Target, a Cupin 2 conserved barrel domain-containing protein from Alphaproteobacteria: MSDNETQRPRFEIFRGADAPTLEECGCMTYEGDAPNLAAMQPRFAEATQARGEYNDVPYRRPGMSLARLWFKSGFPLPLHTHDCECLYYIVAGSVRMGSETLGAGDGFYVGADVPYSYTAGPEGVEILEFRNTDSFNIKVKDKPVEAWEKTVEVMRDASSRWDGENPPVRKMPEKV

Starting nanobody, numbered sequentially along the chain: EVQLVESGGGLVQAGGSLRLSCVASGIIKLKYKMAWYRQPPGNERDWVATIKILDFTYADSVKGRFTVSRDNAKNTLYLQMNSLEPEDTATYYCWDPGRDIWGQGTLVTVSS

Co-folded model of the target and the binder:
């Protein structure tokens, strides 16, 4: 007997203006321990000068979800995993992943439990996240307090520019 | 059945400290975003603190004195309250916004 109870409508339209946030829909559960990160929380709270992350979830049904993430310039997304596959597509702006820079039209795939991170580029980034589930975890990979201190300083510097900064807007290519 | 259970409240002298706990029951896990609220006697609930991944935010009245944290292995959210003032007297609640559920609360009384 199949245990698949996927209950998506055979057709539906969703409206971005009606999309709940990740927080409102409760689709992401924080799991695992990061005691060094926890010890650094007063430093992050003091260093962060403005809000740098925005999100919504335009579509969420059993077996499928679409989230939109906006990160302001230089936002340091920490190394972490999810318990599901995720396909990422950059709508506008860029991310830096190690030595790679990915811009509008680029993307990447991450399998379940594979660690990844990125930093939002100098214009920030709008990124789509497609998952084959409507509920998933996040586990942050802890690192030494000294390494977290470097991340705190990245956050301090980046967030000093965020007040008044708008997310990047994709324009039609002017390729010649 | 899903429940949040706060504990750790009590009577404390001004300038003292308390650590509150909020345990999620059953097989559920704490969600990505969790929050603490408080309700002073005869007043409405006021936001105290929110915890996400790198975001730890606090109401101005408690910033620098209160620290929110979580232990995911124990499925527990904490609120460390230092330098307590009589104005901190309230029933403290944890809130799971993703499920829109509240705990029953734990009373903190700060005497002069």
């Amino acid at each position: 007997m199949s245990d698949n109870e996927t209950q998506r409508p055979r057709f539906e339209i969703f409206r971005g203006a009606d999309a709940p946030t990740l927080e409102e829909c409760g689709c992401m559960t924080y799991e695992g321990d990061a005691p060094n990160l926890a010890a650094m929380q007063p430093r992050f709270a003091e260093a962060t000068q403005a809000r740098g992350e925005y999100n919504d979830v335009p579509y969420r049904r059993p077996g499928m979800s679409l989230a939109r993430l906006w990160f302001k310039s230089g936002f340091p997304l920490p190394l972490h995993t999810h318990d599901c596959e995720c396909l990422y597509y950059i709508v506008a702006g860029s991310v830096r992943m190690g030595s790679e820079t990915l811009g509008a039209g680029d993307g990447f795939y991450v399998g379940a439990d594979v660690p990844y991170s990125y930093t939002a580029g100098p214009e920030g980034v709008e990124i789509l996240e497609f998952r084959n589930t409507d509920s998933f975890n996040i586990k942050v990979k802890d690192k030494p307090v000294e390494a977290w201190e470097k991340t705190v300083e990245v956050m301090r510097d980046a967030s000093s520019r965020w007040d008044g900064e708008n997310p990047p807007v994709r324009k039609m290519p002017e390729k010649v | 059945e899903v429940q949040l259970v706060e504990s750790g409240g009590g009577l404390v002298q001004a300038g003292g400290s308390l650590r509150l706990s909020c345990v999620a029951s059953g097989i559920i896990k704490l969600k990505y975003k969790m929050a603490w609220y408080r309700q002073p006697p005869g007043n409405e609930r006021d936001w105290v603190a929110t915890i996400k991944i790198l975001d730890f935010t606090y109401a101005d009245s408690v910033k620098g004195r209160f620290t929110v944290s979580r232990d995911n292995a124990k499925n527990t959210l904490y609120l460390q309250m230092n330098s307590l003032e009589p104005e901190d007297t309230a029933t403290y609640y944890c809130w799971d916004p993703g499920r829109d559920i509240w705990g029953q609360g734990t009373l903190v009384t700060v005497s002069s």

All structures and outcomes described here are computed by a structural model and remain unverified by measurement.

Step 1 changes the binder's Phe56 to Val and Tyr58 to Pro, both in CDR2. The model cannot place the starting nanobody reliably on the target, so neither residue has a known partner. The variant is predicted to perform on par with the parent sequence and is not kept. It has no settled position either, so the tie says little about these aromatic rings.

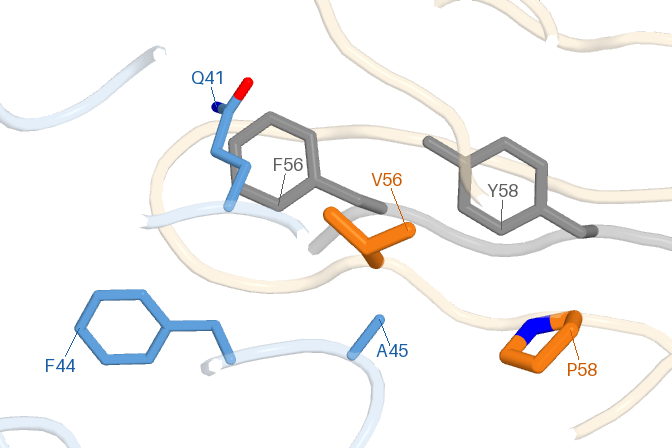
Phe56 to Val and Tyr58 to Pro near target Gln41, Phe44 and Ala45, with old side chains gray, new ones orange and target residues blue. In every panel, a dashed line is a polar contact in that particular model; a bond that most other predictions lack is treated as absent in the text.

Step 2 changes Tyr32 to Lys in CDR1, again with no contacts to go on. One would expect this variant to bind about as tightly as the parent sequence. Trading the ring for a flexible positive charge leaves the placement uncertain, and Tyr32 stays.

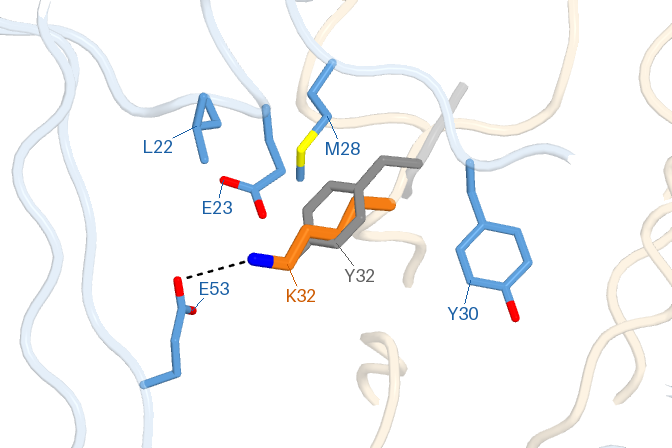
Tyr32 to Lys, with target Leu22, Glu23, Met28, Tyr30 and Glu53.

Step 3 pairs Lys52 to Tyr with Leu54 to Ile, at CDR2 positions whose partners are still undefined. The result is a weaker predicted hit than the parent sequence, and both mutations are dropped. One removes a charge and the other moves a branch closer to the backbone, but without a dependable complex their effects cannot be explained or separated.

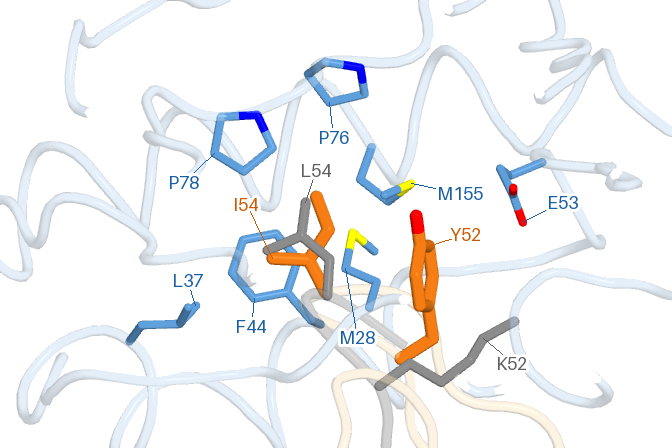
Lys52 to Tyr and Leu54 to Ile, with target residues including Leu37, Phe44, Glu53 and Pro78.

Step 4 changes Asp55 to Arg, reversing a CDR2 charge that has no assigned contacts. According to the model, this increases binding, and the variant becomes the parent sequence. The nanobody now takes a defined position, with Arg55 just brushing target Thr48, Ala50 and Arg51. Such light contact, beside another arginine, does not explain the gain. The target is acidic overall, so losing a negative charge may contribute.

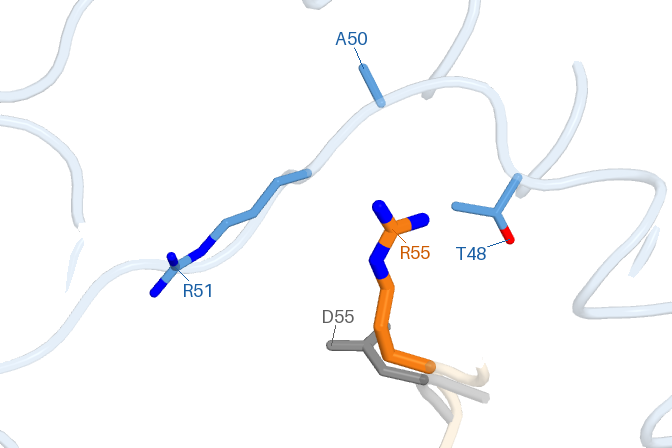
Asp55 to Arg, with target Thr48, Ala50 and Arg51.

Step 5 changes Leu54 to Pro. In the new parent sequence, this leucine nestles among target Leu37, Phe44, Pro78 and Met155. The predicted grip is greatly loosened, and Leu54 is retained. The variant can no longer be placed with confidence, probably because proline reaches less far into this hydrophobic pocket and also constrains the loop's backbone.

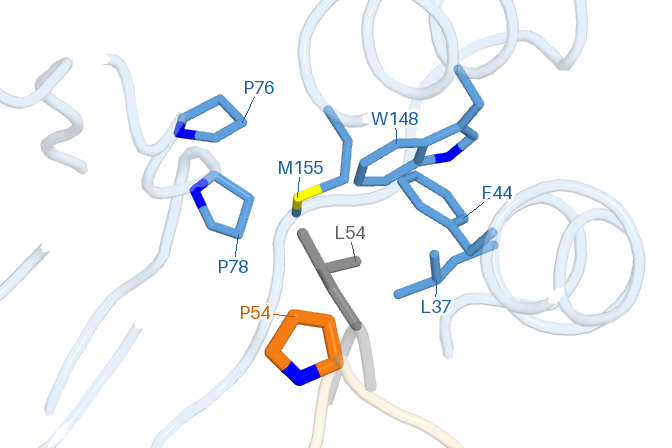
Leu54 to Pro, laid onto the earlier design's pose, with target Leu37, Phe44, Pro78 and Met155.

Step 6 changes Leu54 to Phe, putting a ring where the leucine meets that same nonpolar cluster. The variant is predicted to perform about as well as the parent sequence, which stays in place. Phe54 lies against target Leu37 and Pro78 but lacks the contacts with Phe44 and Met155. The pocket seems to tolerate another large hydrophobe without rewarding the extra size.

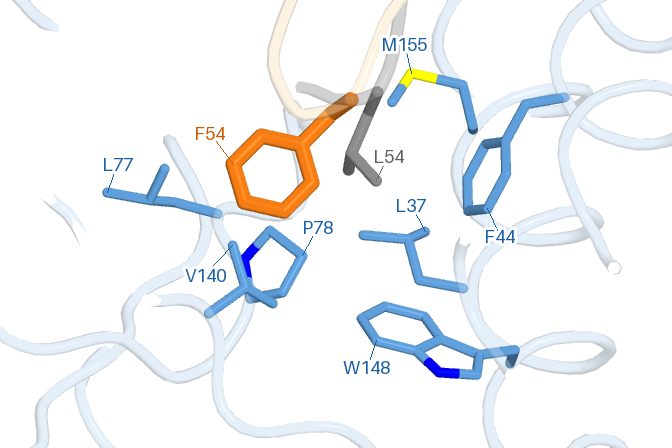
Leu54 to Phe, with target residues including Leu37, Phe44, Pro78 and Met155.

Step 7 changes Leu54 to Gly, removing the side chain that touches target Leu37, Phe44, Pro78 and Met155. One would expect far weaker binding than with the parent sequence, so the mutation is discarded. The complex again becomes uncertain. Flexible glycine and rigid proline fare alike while phenylalanine is tolerated, which suggests that filling the pocket is what matters most.

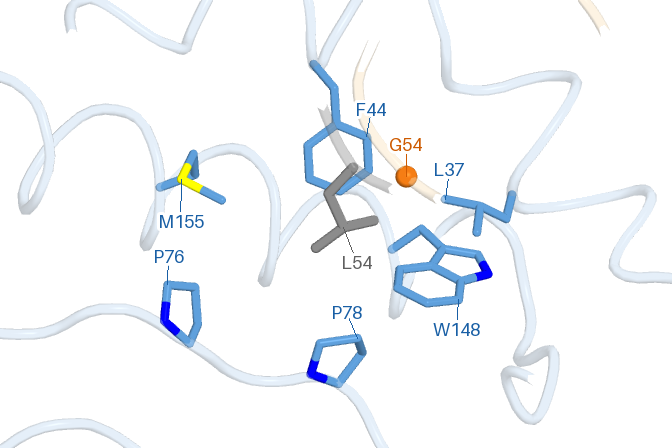
Leu54 to Gly, laid onto the earlier design's pose, with target Leu37, Phe44, Pro78 and Met155.

Step 8 changes Phe56 to Leu. The ring rests against Gln41 and Phe44 in a target helix. The variant is a weaker predicted hit than the parent sequence and is set aside. Leu56 touches Gln41 and Ala45 but not Phe44, and the backbone of binder Ile53 gains a hydrogen bond to Gln41. That bond apparently cannot make up for the lost contact between aromatic rings.

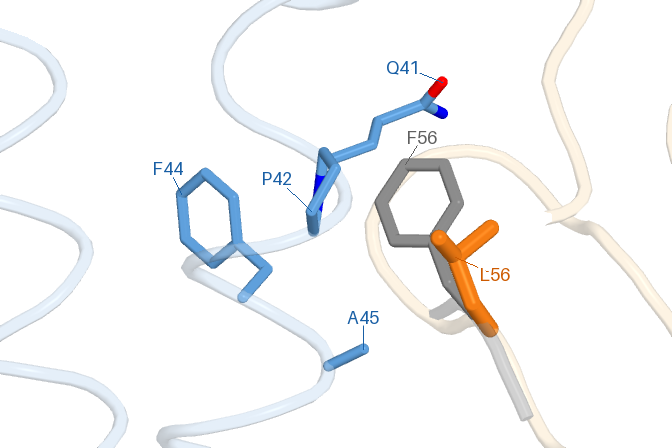
Phe56 to Leu, with target Gln41, Pro42, Phe44 and Ala45.

Step 9 combines Lys31 to Glu with Tyr58 to Asn. Lys31 lies against target Gly26 and hydrogen-bonds to its backbone and to Thr29, while Tyr58 only grazes Gln41 and Ala45. According to the model, the pair decreases binding, and neither mutation is kept. Neither new residue finds a lasting partner, and the nanobody shifts, separating its Lys29 from target Thr29, Leu54 from Leu37, and Phe56 from Phe44. Either the added negative charge or the missing ring could be responsible.

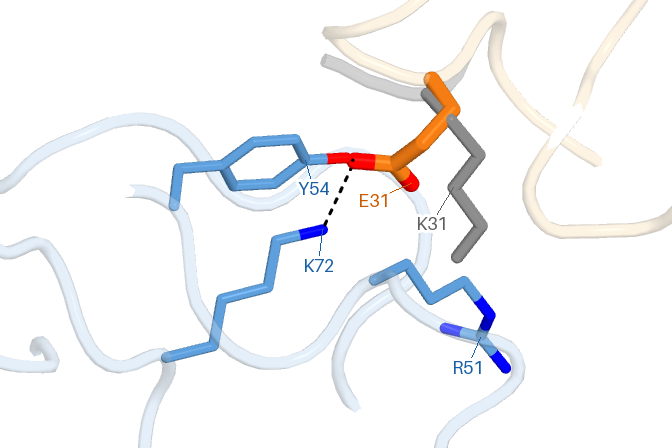
Lys31 to Glu, with the old binder laid onto the new pose and target Arg51, Tyr54 and Lys72 drawn.

Step 10 changes Phe56 to Trp, enlarging the ring that sits against target Gln41 and Phe44. The predicted grip tightens, and this variant becomes the parent sequence. Trp56 keeps those partners and also reaches Leu37, while the backbone of framework residue Asn72 gains a hydrogen bond to target Asp33. The order of tryptophan over phenylalanine over leucine suggests that this face of the helix favors a broad aromatic surface.

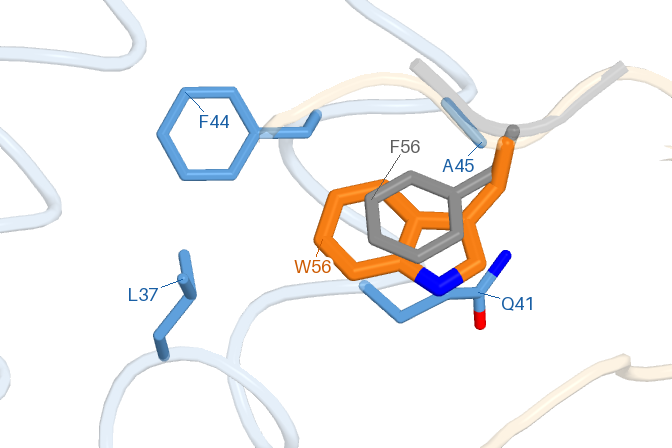
Phe56 to Trp, with target Leu37, Gln41, Phe44 and Ala45.

Step 11 changes the binder's Lys29 to Leu, in CDR1, where the lysine leans on target Thr29. The variant is predicted to perform far worse than the parent sequence and is rejected. Its position on the target becomes unreliable. A branched, purely nonpolar side chain may be a poor match for this polar stretch of strand, which also carries target Glu31.

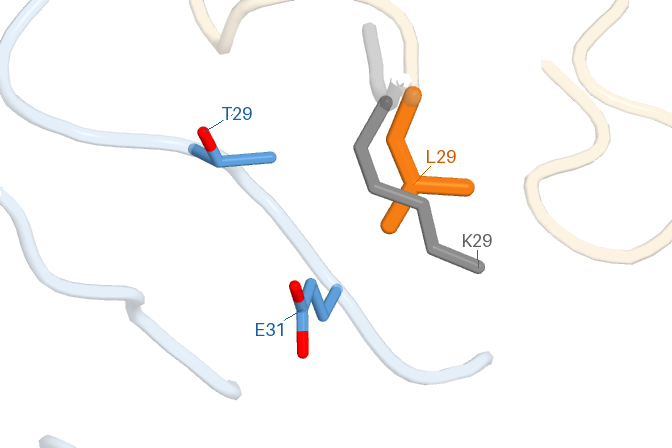
Lys29 to Leu, with target Thr29 and Glu31.

Step 12 changes Arg55 to Phe. The arginine makes only glancing contact with target Ala50 and Arg51. One would expect this variant to bind more weakly than the parent sequence, so Arg55 stays. Phe55 does settle against target Thr48, but that added contact evidently does not replace what the long, charged side chain provides.

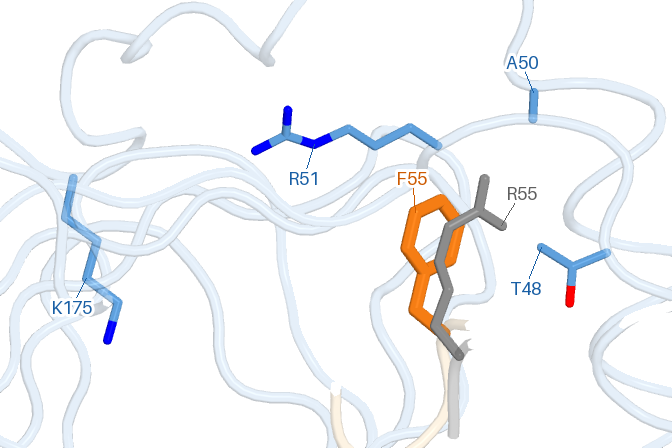
Arg55 to Phe, with target Thr48, Ala50, Arg51 and Lys175.

Step 13 changes Arg55 to Tyr, placing a more polar ring at the position that skims target Ala50 and Arg51. This is a weaker predicted hit than the parent sequence and is not carried forward. Tyr55 lies against Arg51, and binder Lys29 gains a salt bridge with target Glu31, so the contacts do not explain the loss. Arginine outperforms aspartate and both aromatics here, which is consistent with a preference for positive charge.

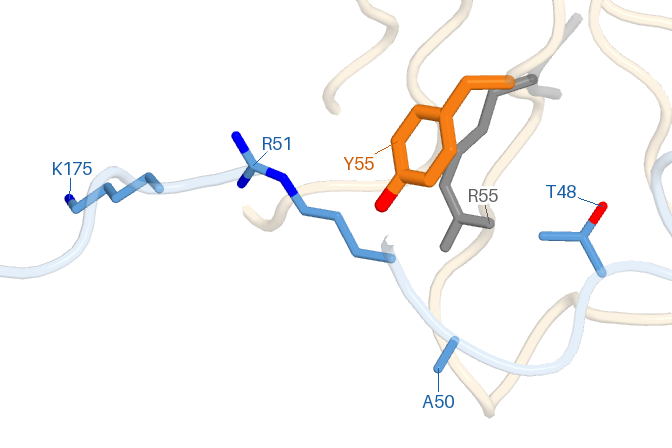
Arg55 to Tyr, with target Thr48, Ala50, Arg51 and Lys175.

Step 14 makes the mutations Lys29 to Thr and Tyr58 to Val. In the parent sequence, Lys29 touches target Thr29 and Tyr58 hydrogen-bonds to Gln41. According to the model, binding decreases sharply, and both are dropped. No dependable complex remains. Shortening both side chains plausibly weakens CDR1 and CDR2 at once, but this step cannot apportion the loss.

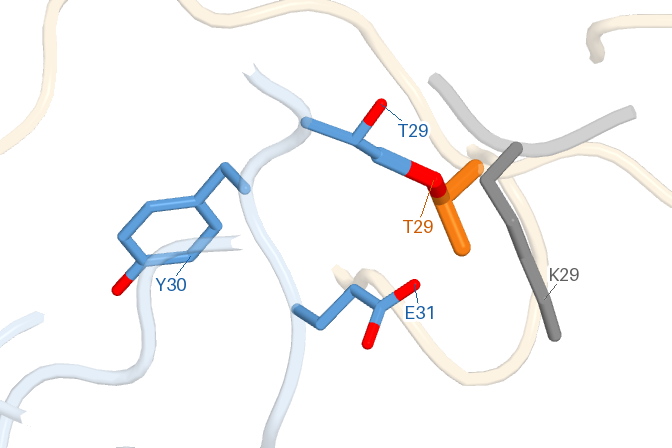
Lys29 to Thr, with target Thr29, Tyr30 and Glu31.

Step 15 changes Lys31 to Ser, replacing the side chain that hydrogen-bonds to target Thr29 and the backbone of Gly26. The predicted grip is tightened, and the variant becomes the parent sequence. Ser31 only brushes target Met28, Thr29 and Tyr30, but binder Lys29 now meets Glu31 and Asn72 meets Tyr30. A small side chain may let the neighboring residues seat better against the strand. The lysine's hydrogen bonds, at least, appear dispensable.

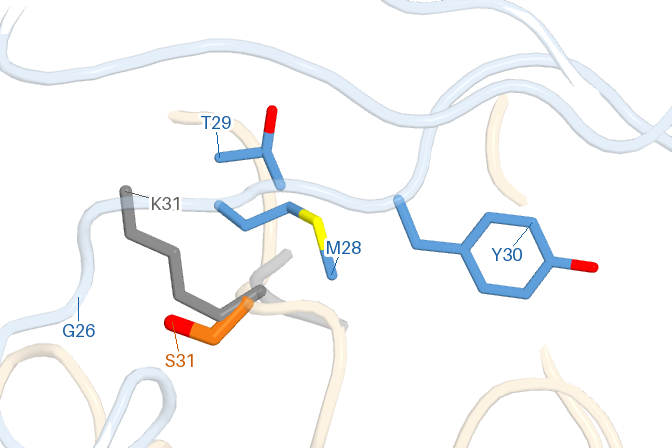
Lys31 to Ser, with target Gly26, Met28, Thr29 and Tyr30.

Step 16 combines Lys29 to His with Lys33 to Ala. Lys29 lies along target Thr29 and Glu31, forming a salt bridge with the latter, and Lys33 touches Glu23. The variant is predicted to perform better than the parent sequence and replaces it. His29 and Ala33 keep those partners, though the salt bridge is gone. Binder Lys52 now lies against Glu23, and Leu54 reaches Trp148, while Arg55 loses a hydrogen bond to the Ala50 backbone and Asn72 loses contact with Glu31. Histidine stays polar, unlike leucine, and alanine may leave room for Lys52, but neither mutation can be credited alone.

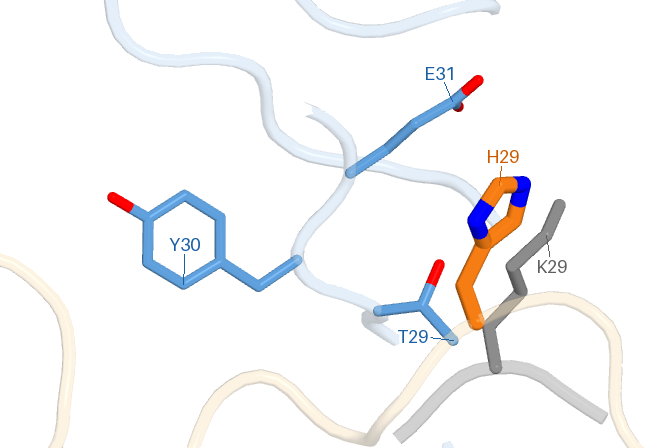
Lys29 to His, with target Thr29, Tyr30 and Glu31.

Step 17 changes Tyr58 to Val on its own, at the position that hydrogen-bonds to target Gln41. One would expect much weaker binding than with the parent sequence, and Tyr58 is retained. Val58 has no stable partner. Binder Leu54 loses Trp148 and Met155, and Trp56 trades Leu37 for Pro42, while Arg55 meets Phe44 and the Ile53 backbone bonds to Gln41. The tyrosine probably holds CDR2 in register, and its removal might alone account for the loss in step 14.

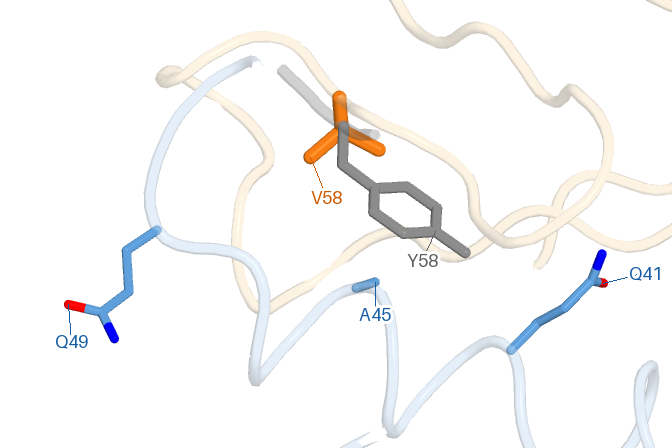
Tyr58 to Val, with target Gln41, Ala45 and Gln49.

Step 18 changes Tyr58 to Arg, offering a different hydrogen-bond donor in place of the one that engages target Gln41. The variant is a far weaker predicted hit than the parent sequence and is discarded. Arg58 merely grazes Ala45, and the Ile53 backbone again bonds to Gln41. Binder His29 loses Thr29, Leu54 loses Met155, and Trp56 loses Leu37. Length and polarity seem insufficient without a rigid ring to position the donor.

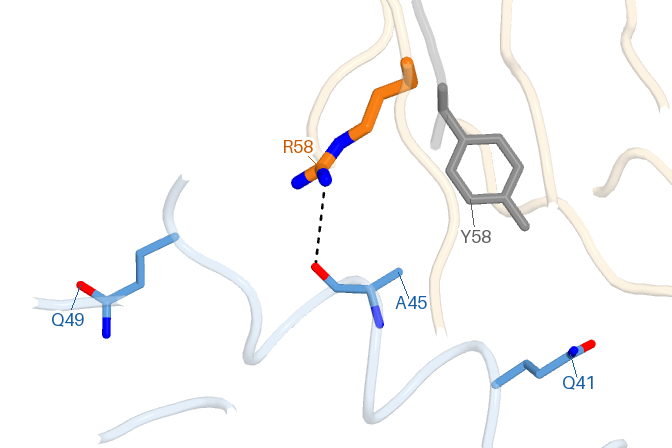
Tyr58 to Arg, with target Gln41, Ala45 and Gln49.

The best design comes from step 16 and carries Lys29 to His, Lys31 to Ser, Lys33 to Ala, Asp55 to Arg and Phe56 to Trp. It is predicted to bind far better than the starting nanobody, with a confidently modelled interface.

Its sequence: EVQLVESGGGLVQAGGSLRLSCVASGIIHLSYAMAWYRQPPGNERDWVATIKILRWTYADSVKGRFTVSRDNAKNTLYLQMNSLEPEDTATYYCWDPGRDIWGQGTLVTVSS

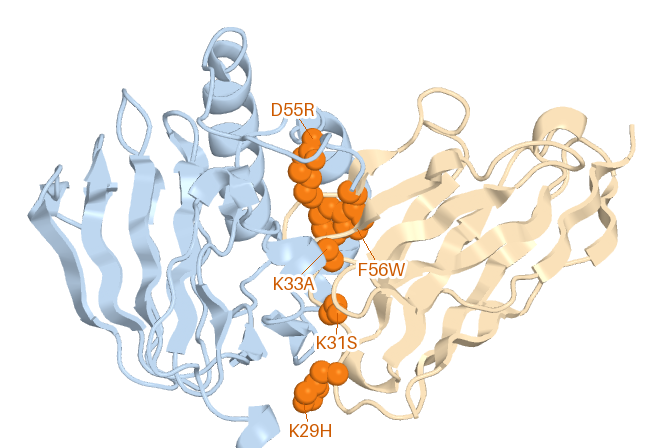
The whole final complex, with the target pale blue, the binder pale orange and side chains that differ from the start as orange spheres.

The predictions favor an interface anchored by hydrophobic residues in CDR2. Binder position 54 needs a sizable nonpolar side chain, leucine or phenylalanine, with leucine contacting target Leu37, Phe44, Pro78, Trp148 and Met155. Position 56 does best with tryptophan across Leu37, Gln41 and Phe44. Position 58 favors tyrosine, bonded to Gln41, and position 55 favors arginine, although its modest contact with Thr48 does not show why.

In CDR1, the predictions favor a small residue at 31, and histidine at 29 together with alanine at 33. Around them, binder Leu30 and Tyr32 form backbone hydrogen bonds with target Tyr30 and Met28. Target Glu23 is held by the side chains of Tyr32 and Lys52 and by the backbone of Gly98, the only CDR3 residue involved. Lys52 also forms a salt bridge with target Glu53, and Ile53 rests against Tyr30 and Ile138. The framework contributes too, with Thr67 at Gln41 and Arg70, Asn72 and Ala73 along the target's Tyr30 to Asp33 stretch. Like charges remain close between binder Asp71 and target Asp33, and between binder Lys52 and target Arg51, though the effect of either pairing is not isolated.

The predictions argue against glycine or proline at 54, leucine at 29 or 56, aspartate, phenylalanine or tyrosine at 55, and valine or arginine at 58. They also caution against valuing a new hydrogen bond for its own sake: the one from the Ile53 backbone to target Gln41 appears only in variants that lose hydrophobic contacts and are expected to bind more weakly.